# Mutating a nanobody against an archaeal UPF0033 protein

The target is a UPF0033 domain-containing protein from a Thermoproteota archaeon.

Target sequence, possibly a single domain: MVDKKRKVRKIDLRGKGFPSTIIILAKEAKSLNPKSTLLVLTDDKETVEQAREWGERVAWVTVTSNRKEDHWIIQVMRL

Starting nanobody, numbered sequentially along the chain: QVQLQESGGGLVQPGGSLRLSCAASGSDLSTYFNGWYRQVPGKERELVATITTGGTTSFADSARGRFTISRGNAKNTVYLQMNNLKPEDTAVYYCWSFDLVTGPRDTWGQGTQVTVSS

Computed backbone of the complex, before any changes:
């Protein structure tokens, strides 16, 4: 049976640039249940910087990011 | 709550310049992403330029190097300066505001026609 656990949703935005990336990310994050996480793959450094700034200004998420060799992973947790 | 009013569209010759303005009322733009989209009949709206709350700008490939976007905080207005205009720039240009703080939610102006023709 399906366990009622927090969900992780993943979207791949590599190949897309700012600001489309932030718009998609914010709208996807709004659709999450509380305590769920959105993982976003991006190859656009501006997207990473703007996601961090967005997370600092918005009370209903926390945002962190990790660099990989050829892309970033942005983690957005819906509070 | 924010309301957007575009102006500055019109007819211009190829190679010419045009400045679009977007006056905002109802809310201070300082907490919003702002920008310009354009639409050619029969096609989807496409992004032209954006400016973040912190003043960082971004441009579509078709606009990069020819257009600039700025914000007049004292006038609560966003500007699009368009230089070296080409016939393919002909479209209805829409002012756009995106509420990142309480949203996410888009607000659009009514549009202003830009026509580039000899």
């Amino acid at each position: 049976m399906v366990d009622k656990k927090r969900k992780v949703r993943k979207i791949d935005l590599r190949g897309k640039g700012f600001p489309s990336t932030i718009i998609i990310l914010a709208k996807e994050a709004k659709s999450l249940n509380p305590k769920s996480t959105l993982l976003v793959l991006t190859d656009d450094k501006e997207t990473v910087e703007q996601a961090r700034e967005w997370g600092e200004r918005v009370a209903w998420v926390t945002v962190t990011s990790n660099r990989k060799e050829d892309h970033w992973i942005i983690q957005v947790m819906r509070l | 709550q924010v309301q957007l009013q575009e102006s500055g569209g019109g007819l211009v010759q190829p190679g010419g310049s045009l400045r679009l303005s977007c006056a905002a009322s109802g809310s201070d733009l300082s907490t919003y992403f702002n920008g310009w989209y354009r639409q050619v009949p029969g096609k989807e709206r496409e992004l032209v330029a954006t400016i973040t709350t912190g003043g960082t700008t971004s441009f579509a490939d078709s606009a990069r190097g020819r257009f600039t976007i700025s914000r007049g905080n004292a006038k609560n207005t966003v500007y699009l300066q368009m230089n070296n205009l080409k016939p393919e720039d002909t479209a209805v240009y829409y002012c756009w505001s995106f509420d990142l703080v309480t949203g996410p939610r888009d607000t659009w102006g009514q549009g202003t026609q830009v026509t580039v023709s000899s």

All structures and outcomes here are computed predictions, untested by experiment.

## T56→R

The predicted call on T56→R, in the binder's CDR2, is that it does little to binding. Threonine only grazes target E46 and Q50, while arginine forms a salt bridge with E46, and binder W96 gains contact with target P19. Exposed charge pairs compete with water, which may explain the lack of benefit. The starting design remains the parent.

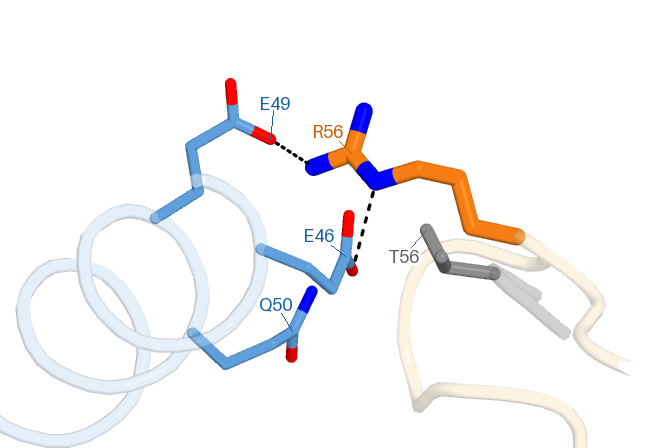
T56→R, with the old side chain gray, the new one orange, and target E46, E49 and Q50 blue. In every panel, a dashed line is a polar contact in that particular model; the text counts only contacts that most of the models share.

## G103→N

The likely effect of G103→N, in CDR3, is that binding gets neither stronger nor weaker. Glycine sits at the fringe of the interface, brushing target K30 and W60. The asparagine cannot be placed reliably, so contacts offer no explanation. The parent is unchanged.

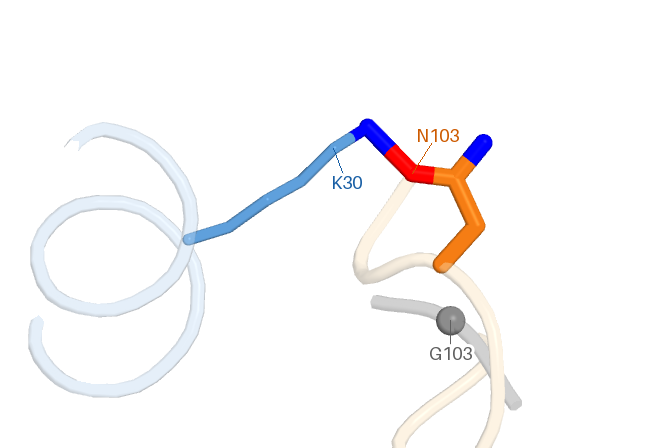
G103→N beside target K30.

## T56→Y

As a result of T56→Y, predicted affinity holds. The aromatic ring lies against target F18 and E46, a fuller contact than threonine makes. Since neither a charge nor a ring helps, this CDR2 position appears tolerant but unrewarding, and threonine stays.

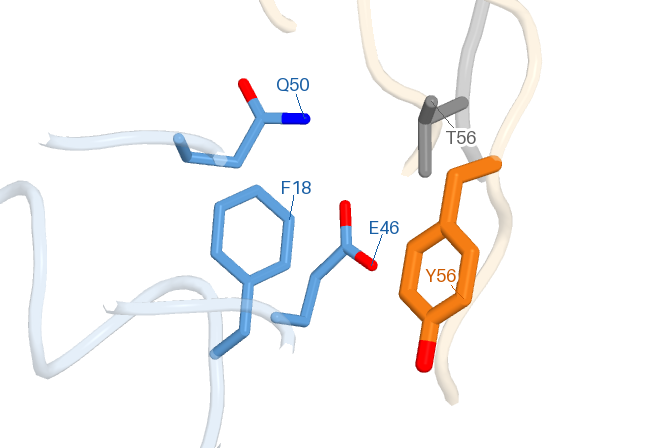
T56→Y with target F18, E46 and Q50.

## T31→G

In the T31→G variant, the modelled interaction with the target is preserved. This CDR1 residue only skims target R57, with or without its side chain, so there is probably little to lose. The mutation is not kept.

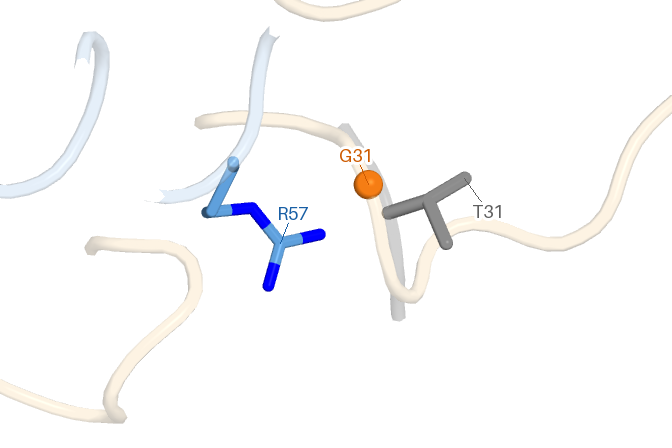
T31→G near target R57.

## D106→Y

Were the binder to take on D106→Y, in CDR3, the expected result would be weaker binding. Aspartate forms a salt bridge with target K27, which neutral tyrosine cannot replace. The ring's position is uncertain, but losing an acid near that lysine is a plausible cause. The parent keeps D106.

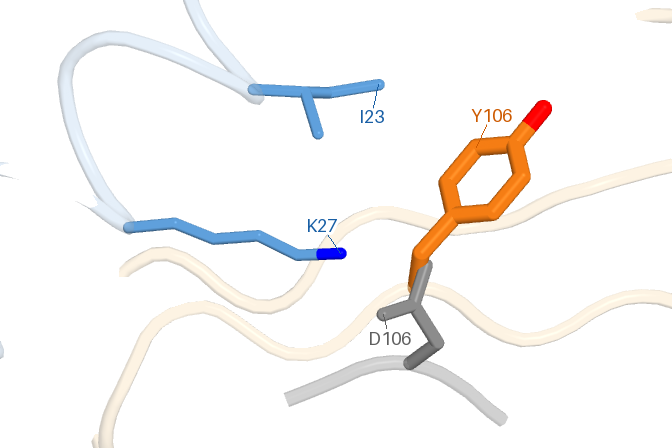
D106→Y with target I23 and K27.

## F33→P

For F33→P, in CDR1, the predicted call is enhanced binding. Phenylalanine rests on target F18 and I22, whereas proline keeps F18 and meets Q50 in place of I22.

The effects spread to CDR2, where binder T53 gains hydrogen bonds to target Q50 and E53, and binder T56 settles against target E46. In CDR3, F98 loses contact with target K27. A compact, rigid residue may let CDR2 sit closer to the helix bearing Q50, so it pays to look beyond the mutated position. This variant becomes the parent.

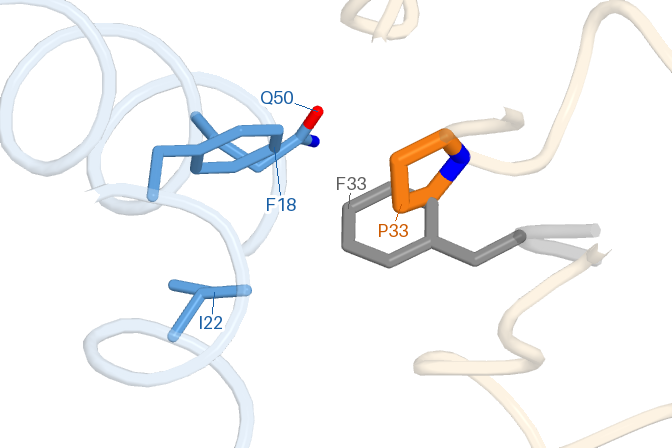
F33→P with target F18, I22 and Q50.

## T53→S

The likely effect of T53→S, in CDR2, is that binding gets stronger. Serine retains threonine's backbone hydrogen bond to target Q50 and its side-chain bonds to target Q50 and E53, and it adds one to R57. Shedding a methyl group may free the hydroxyl to fit this polar patch better. The R57 bond is absent from later models, so it is a doubtful explanation by itself. S53 is carried forward.

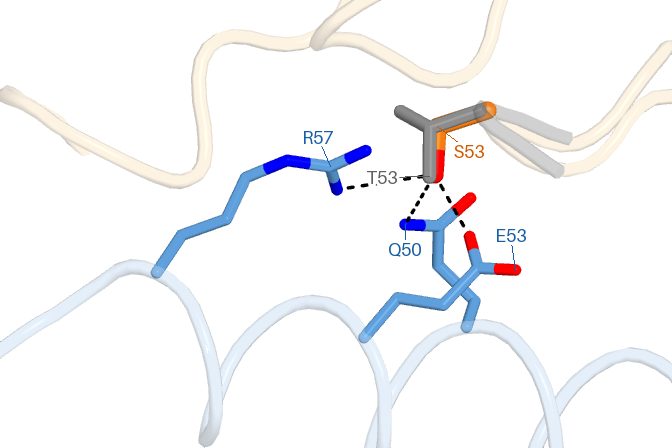
T53→S with target Q50, E53 and R57.

## L100→I

With L100→I, in CDR3, computed affinity holds. Both isomers nestle against target I22 and W54 and make a backbone hydrogen bond to W54. Isoleucine trades contact with target Q50 for A26, apparently an even exchange between side chains of the same size. The parent retains leucine.

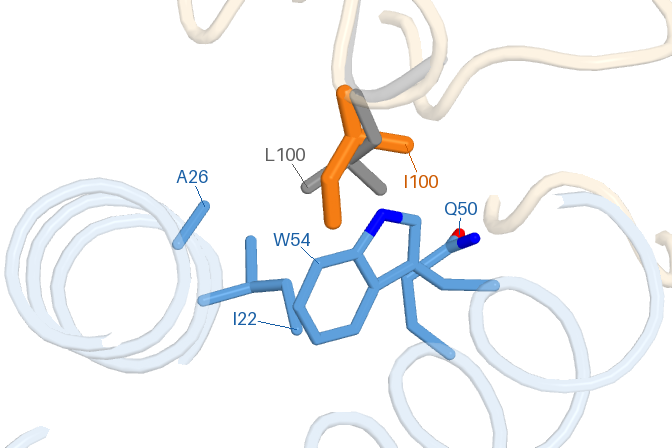
L100→I with target I22, A26, Q50 and W54.

## P104→Y

In the P104→Y variant, the predicted interaction with the target is strengthened. In the parent, this CDR3 proline contacts target A26, K27 and K30. Tyrosine gives up K27 but reaches W54 and W60, and hydrogen-bonds to W54. A ring with a polar tip suits tryptophans, which offer both broad nonpolar faces and an NH group.

Elsewhere, binder T52 gains contact with target Q50, and binder V101 with target R57. Binder T50 leaves target P19, and binder T52 and T56 lose hydrogen bonds to target E49. The tryptophan contacts seem to outweigh these losses, and Y104 joins the parent.

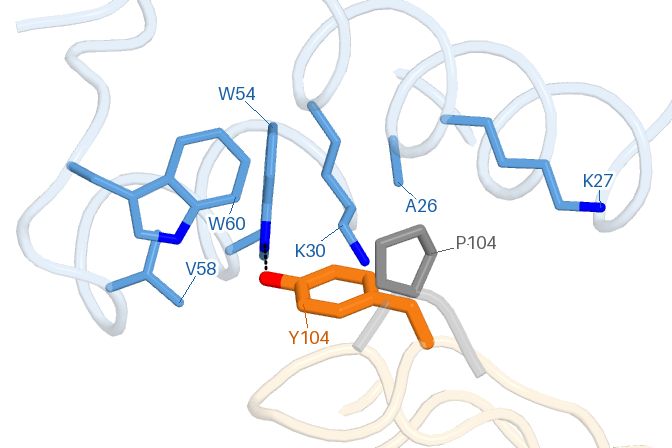
P104→Y with target A26, K27, K30, W54, V58 and W60.

## P33→Q

Were the binder to take on P33→Q, the modelled result would be a large loss of binding. Proline fits against target F18 and Q50, but the prediction does not settle on a position for glutamine. A flexible, polar side chain may be a poor partner for the F18 ring. P33 stays.

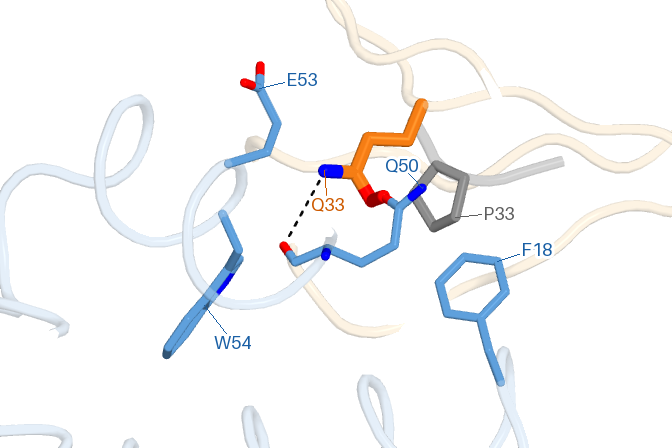
P33→Q with target F18, Q50, E53 and W54.

## P33→N

The predicted call on P33→N is sharply reduced binding. Asparagine also lacks a dependable placement to compare with proline's fit against target F18 and Q50. Shortening the amide is no remedy, and even bulky phenylalanine was workable here, so polarity is a likelier problem than size. The parent again keeps proline.

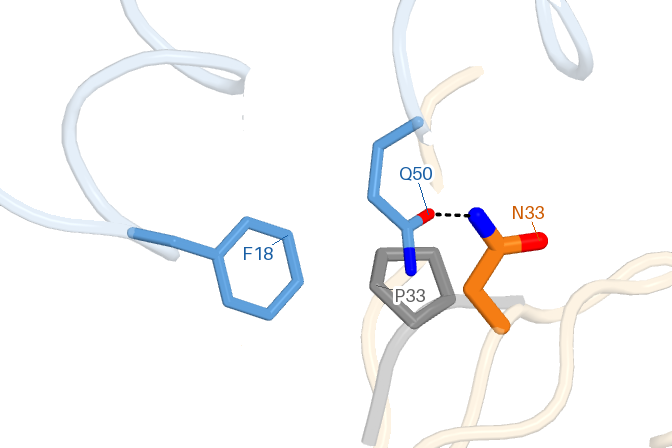
P33→N with target F18 and Q50.

## L100→F

The likely effect of L100→F is that binding gets weaker. Phenylalanine keeps leucine's contacts with target I22, Q50 and W54, along with the backbone hydrogen bond. Around it, binder T50, W96 and F98 gain contact with target P19, I23 and A26 respectively, while binder T52 loses target E46 and binder V101 loses target R57.

These exchanges do not clearly explain the decline. Given that isoleucine is tolerated, the larger, flat ring may shift the binder into a poorer fit. Leucine remains.

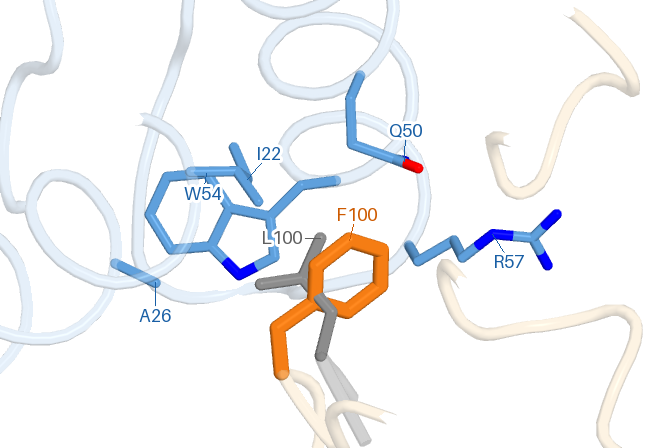
L100→F with target I22, A26, Q50, W54 and R57.

## D106→E

As a result of D106→E, predicted affinity increases. In the current parent, aspartate no longer pairs with target K27 and is only just in reach of I23. Glutamate, one methylene longer, lies properly against I23. Binder F98 also gains contact with target A26 and Y104 gains a hydrogen bond to target W60, though binder V101 loses target R57.

Unlike tyrosine, glutamate adds reach while keeping the negative charge, which may suit this lysine-bearing face even without a salt bridge. E106 is carried forward.

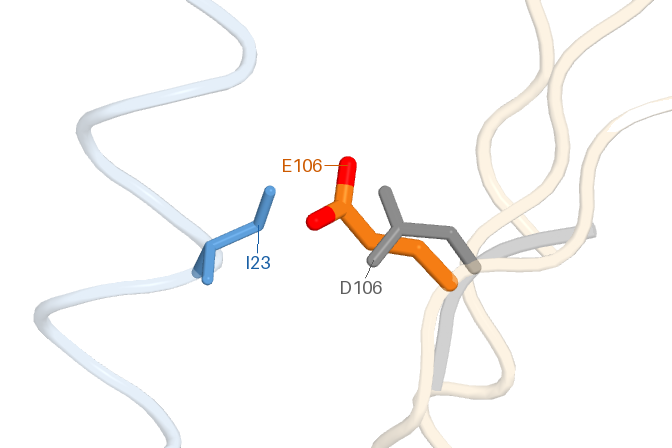
D106→E beside target I23.

## G54→A

In the G54→A variant, the computed interaction is essentially preserved. This CDR2 glycine makes a backbone hydrogen bond to target E53, which alanine exchanges for contact with E49. Binder T52 gains a hydrogen bond to target E49 but leaves Q50, and binder T50 regains target P19. Gains and losses appear to cancel, and the parent keeps glycine.

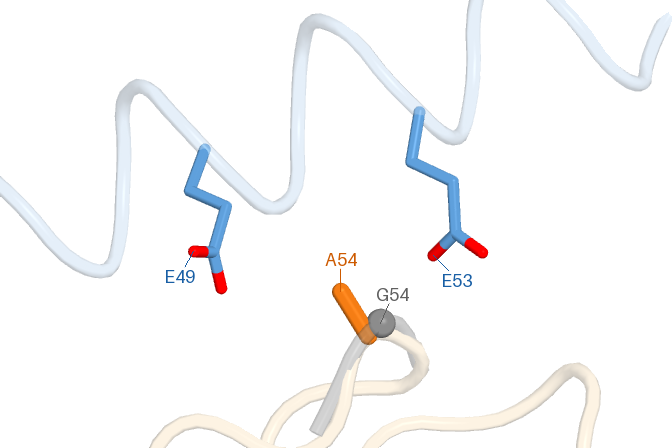
G54→A with target E49 and E53.

## S53→R

Were the binder to take on S53→R, the predicted result would be much weaker binding. Arginine forms a salt bridge with target E53, but it abandons serine's hydrogen bonds to Q50 and presses against target R57, bringing positive charges together. Binder T31, P33 and S58 lose their contacts with target R57, Q50 and E46 respectively, although binder T50 gains target P19.

Bulk and repulsion probably overwhelm the new charge pair, consistent with serine outperforming threonine here. S53 stays.

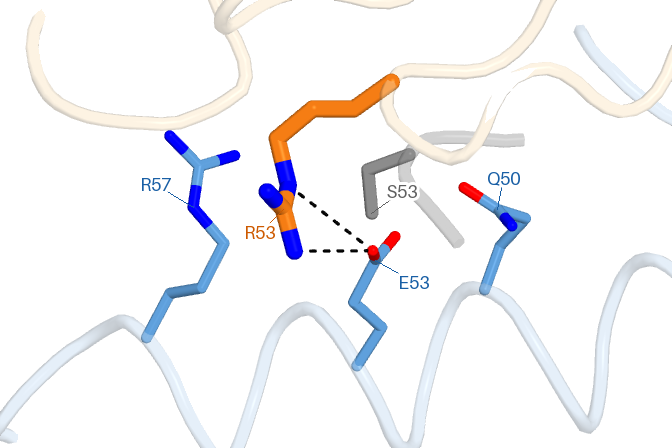
S53→R with target Q50, E53 and R57.

## Y104→E

For Y104→E, the predicted call is greatly reduced binding. Glutamate stays against target K30 and forms a salt bridge with it, but forfeits tyrosine's contacts with A26, W54 and W60, including the hydrogen bonds to the tryptophans. Binder W96, F98 and V101 pick up target I23, I22 and V58 respectively, without making up the difference. Covering the tryptophans appears to matter far more than pairing with the lysine, and Y104 is retained.

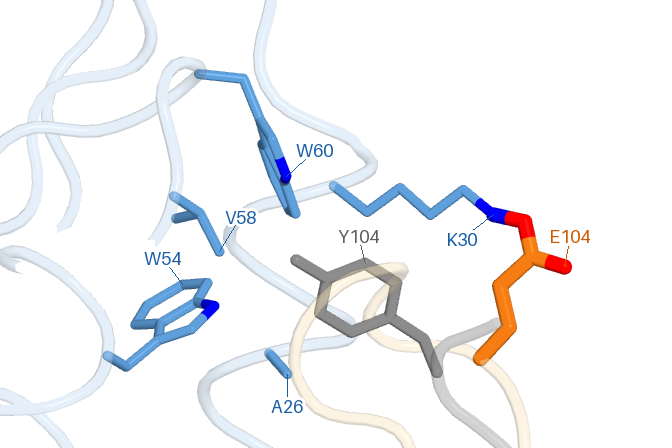
Y104→E with target A26, K30, W54, V58 and W60.

## The resulting design

The best design carries F33→P + T53→S + P104→Y + D106→E. It is predicted to bind far better than the starting nanobody, and its interface is modelled with confidence.

Final sequence: QVQLQESGGGLVQPGGSLRLSCAASGSDLSTYPNGWYRQVPGKERELVATITSGGTTSFADSARGRFTISRGNAKNTVYLQMNNLKPEDTAVYYCWSFDLVTGYRETWGQGTQVTVSS

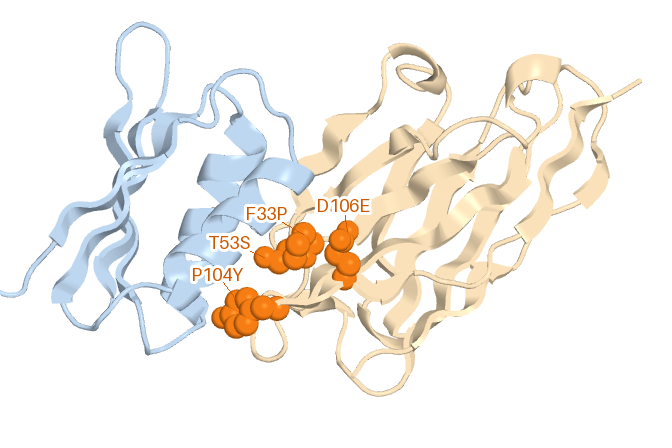
The final complex, with the target pale blue, the binder pale orange and the side chains that differ from the start as orange spheres.

## What this target wants from a binder

The predictions favor a CDR3 that covers the target's nonpolar surface. Tyrosine at binder position 104 spans target A26, K30, W54 and W60 and hydrogen-bonds to the tryptophans. Position 100 suits leucine or isoleucine against target I22 and W54, and position 106 suits glutamate beside target I23. Binder L47 and W96 cover target P19, and binder F98 covers target I23 and A26, though these positions were never varied.

In CDR1 and CDR2, the models prefer compact residues: proline at 33 against target F18 and Q50, and serine at 53 for hydrogen bonds to target Q50 and E53. Binder positions 31, 54, 56 and 103 tolerate the mutations tried without gaining from them.

The predictions argue against amides at binder position 33, phenylalanine at 100, tyrosine at 106, arginine at 53 and glutamate at 104. None of the newly introduced salt bridges improves predicted binding, so on this surface close fit and well-placed hydrogen bonds look like better guides than charge pairing alone.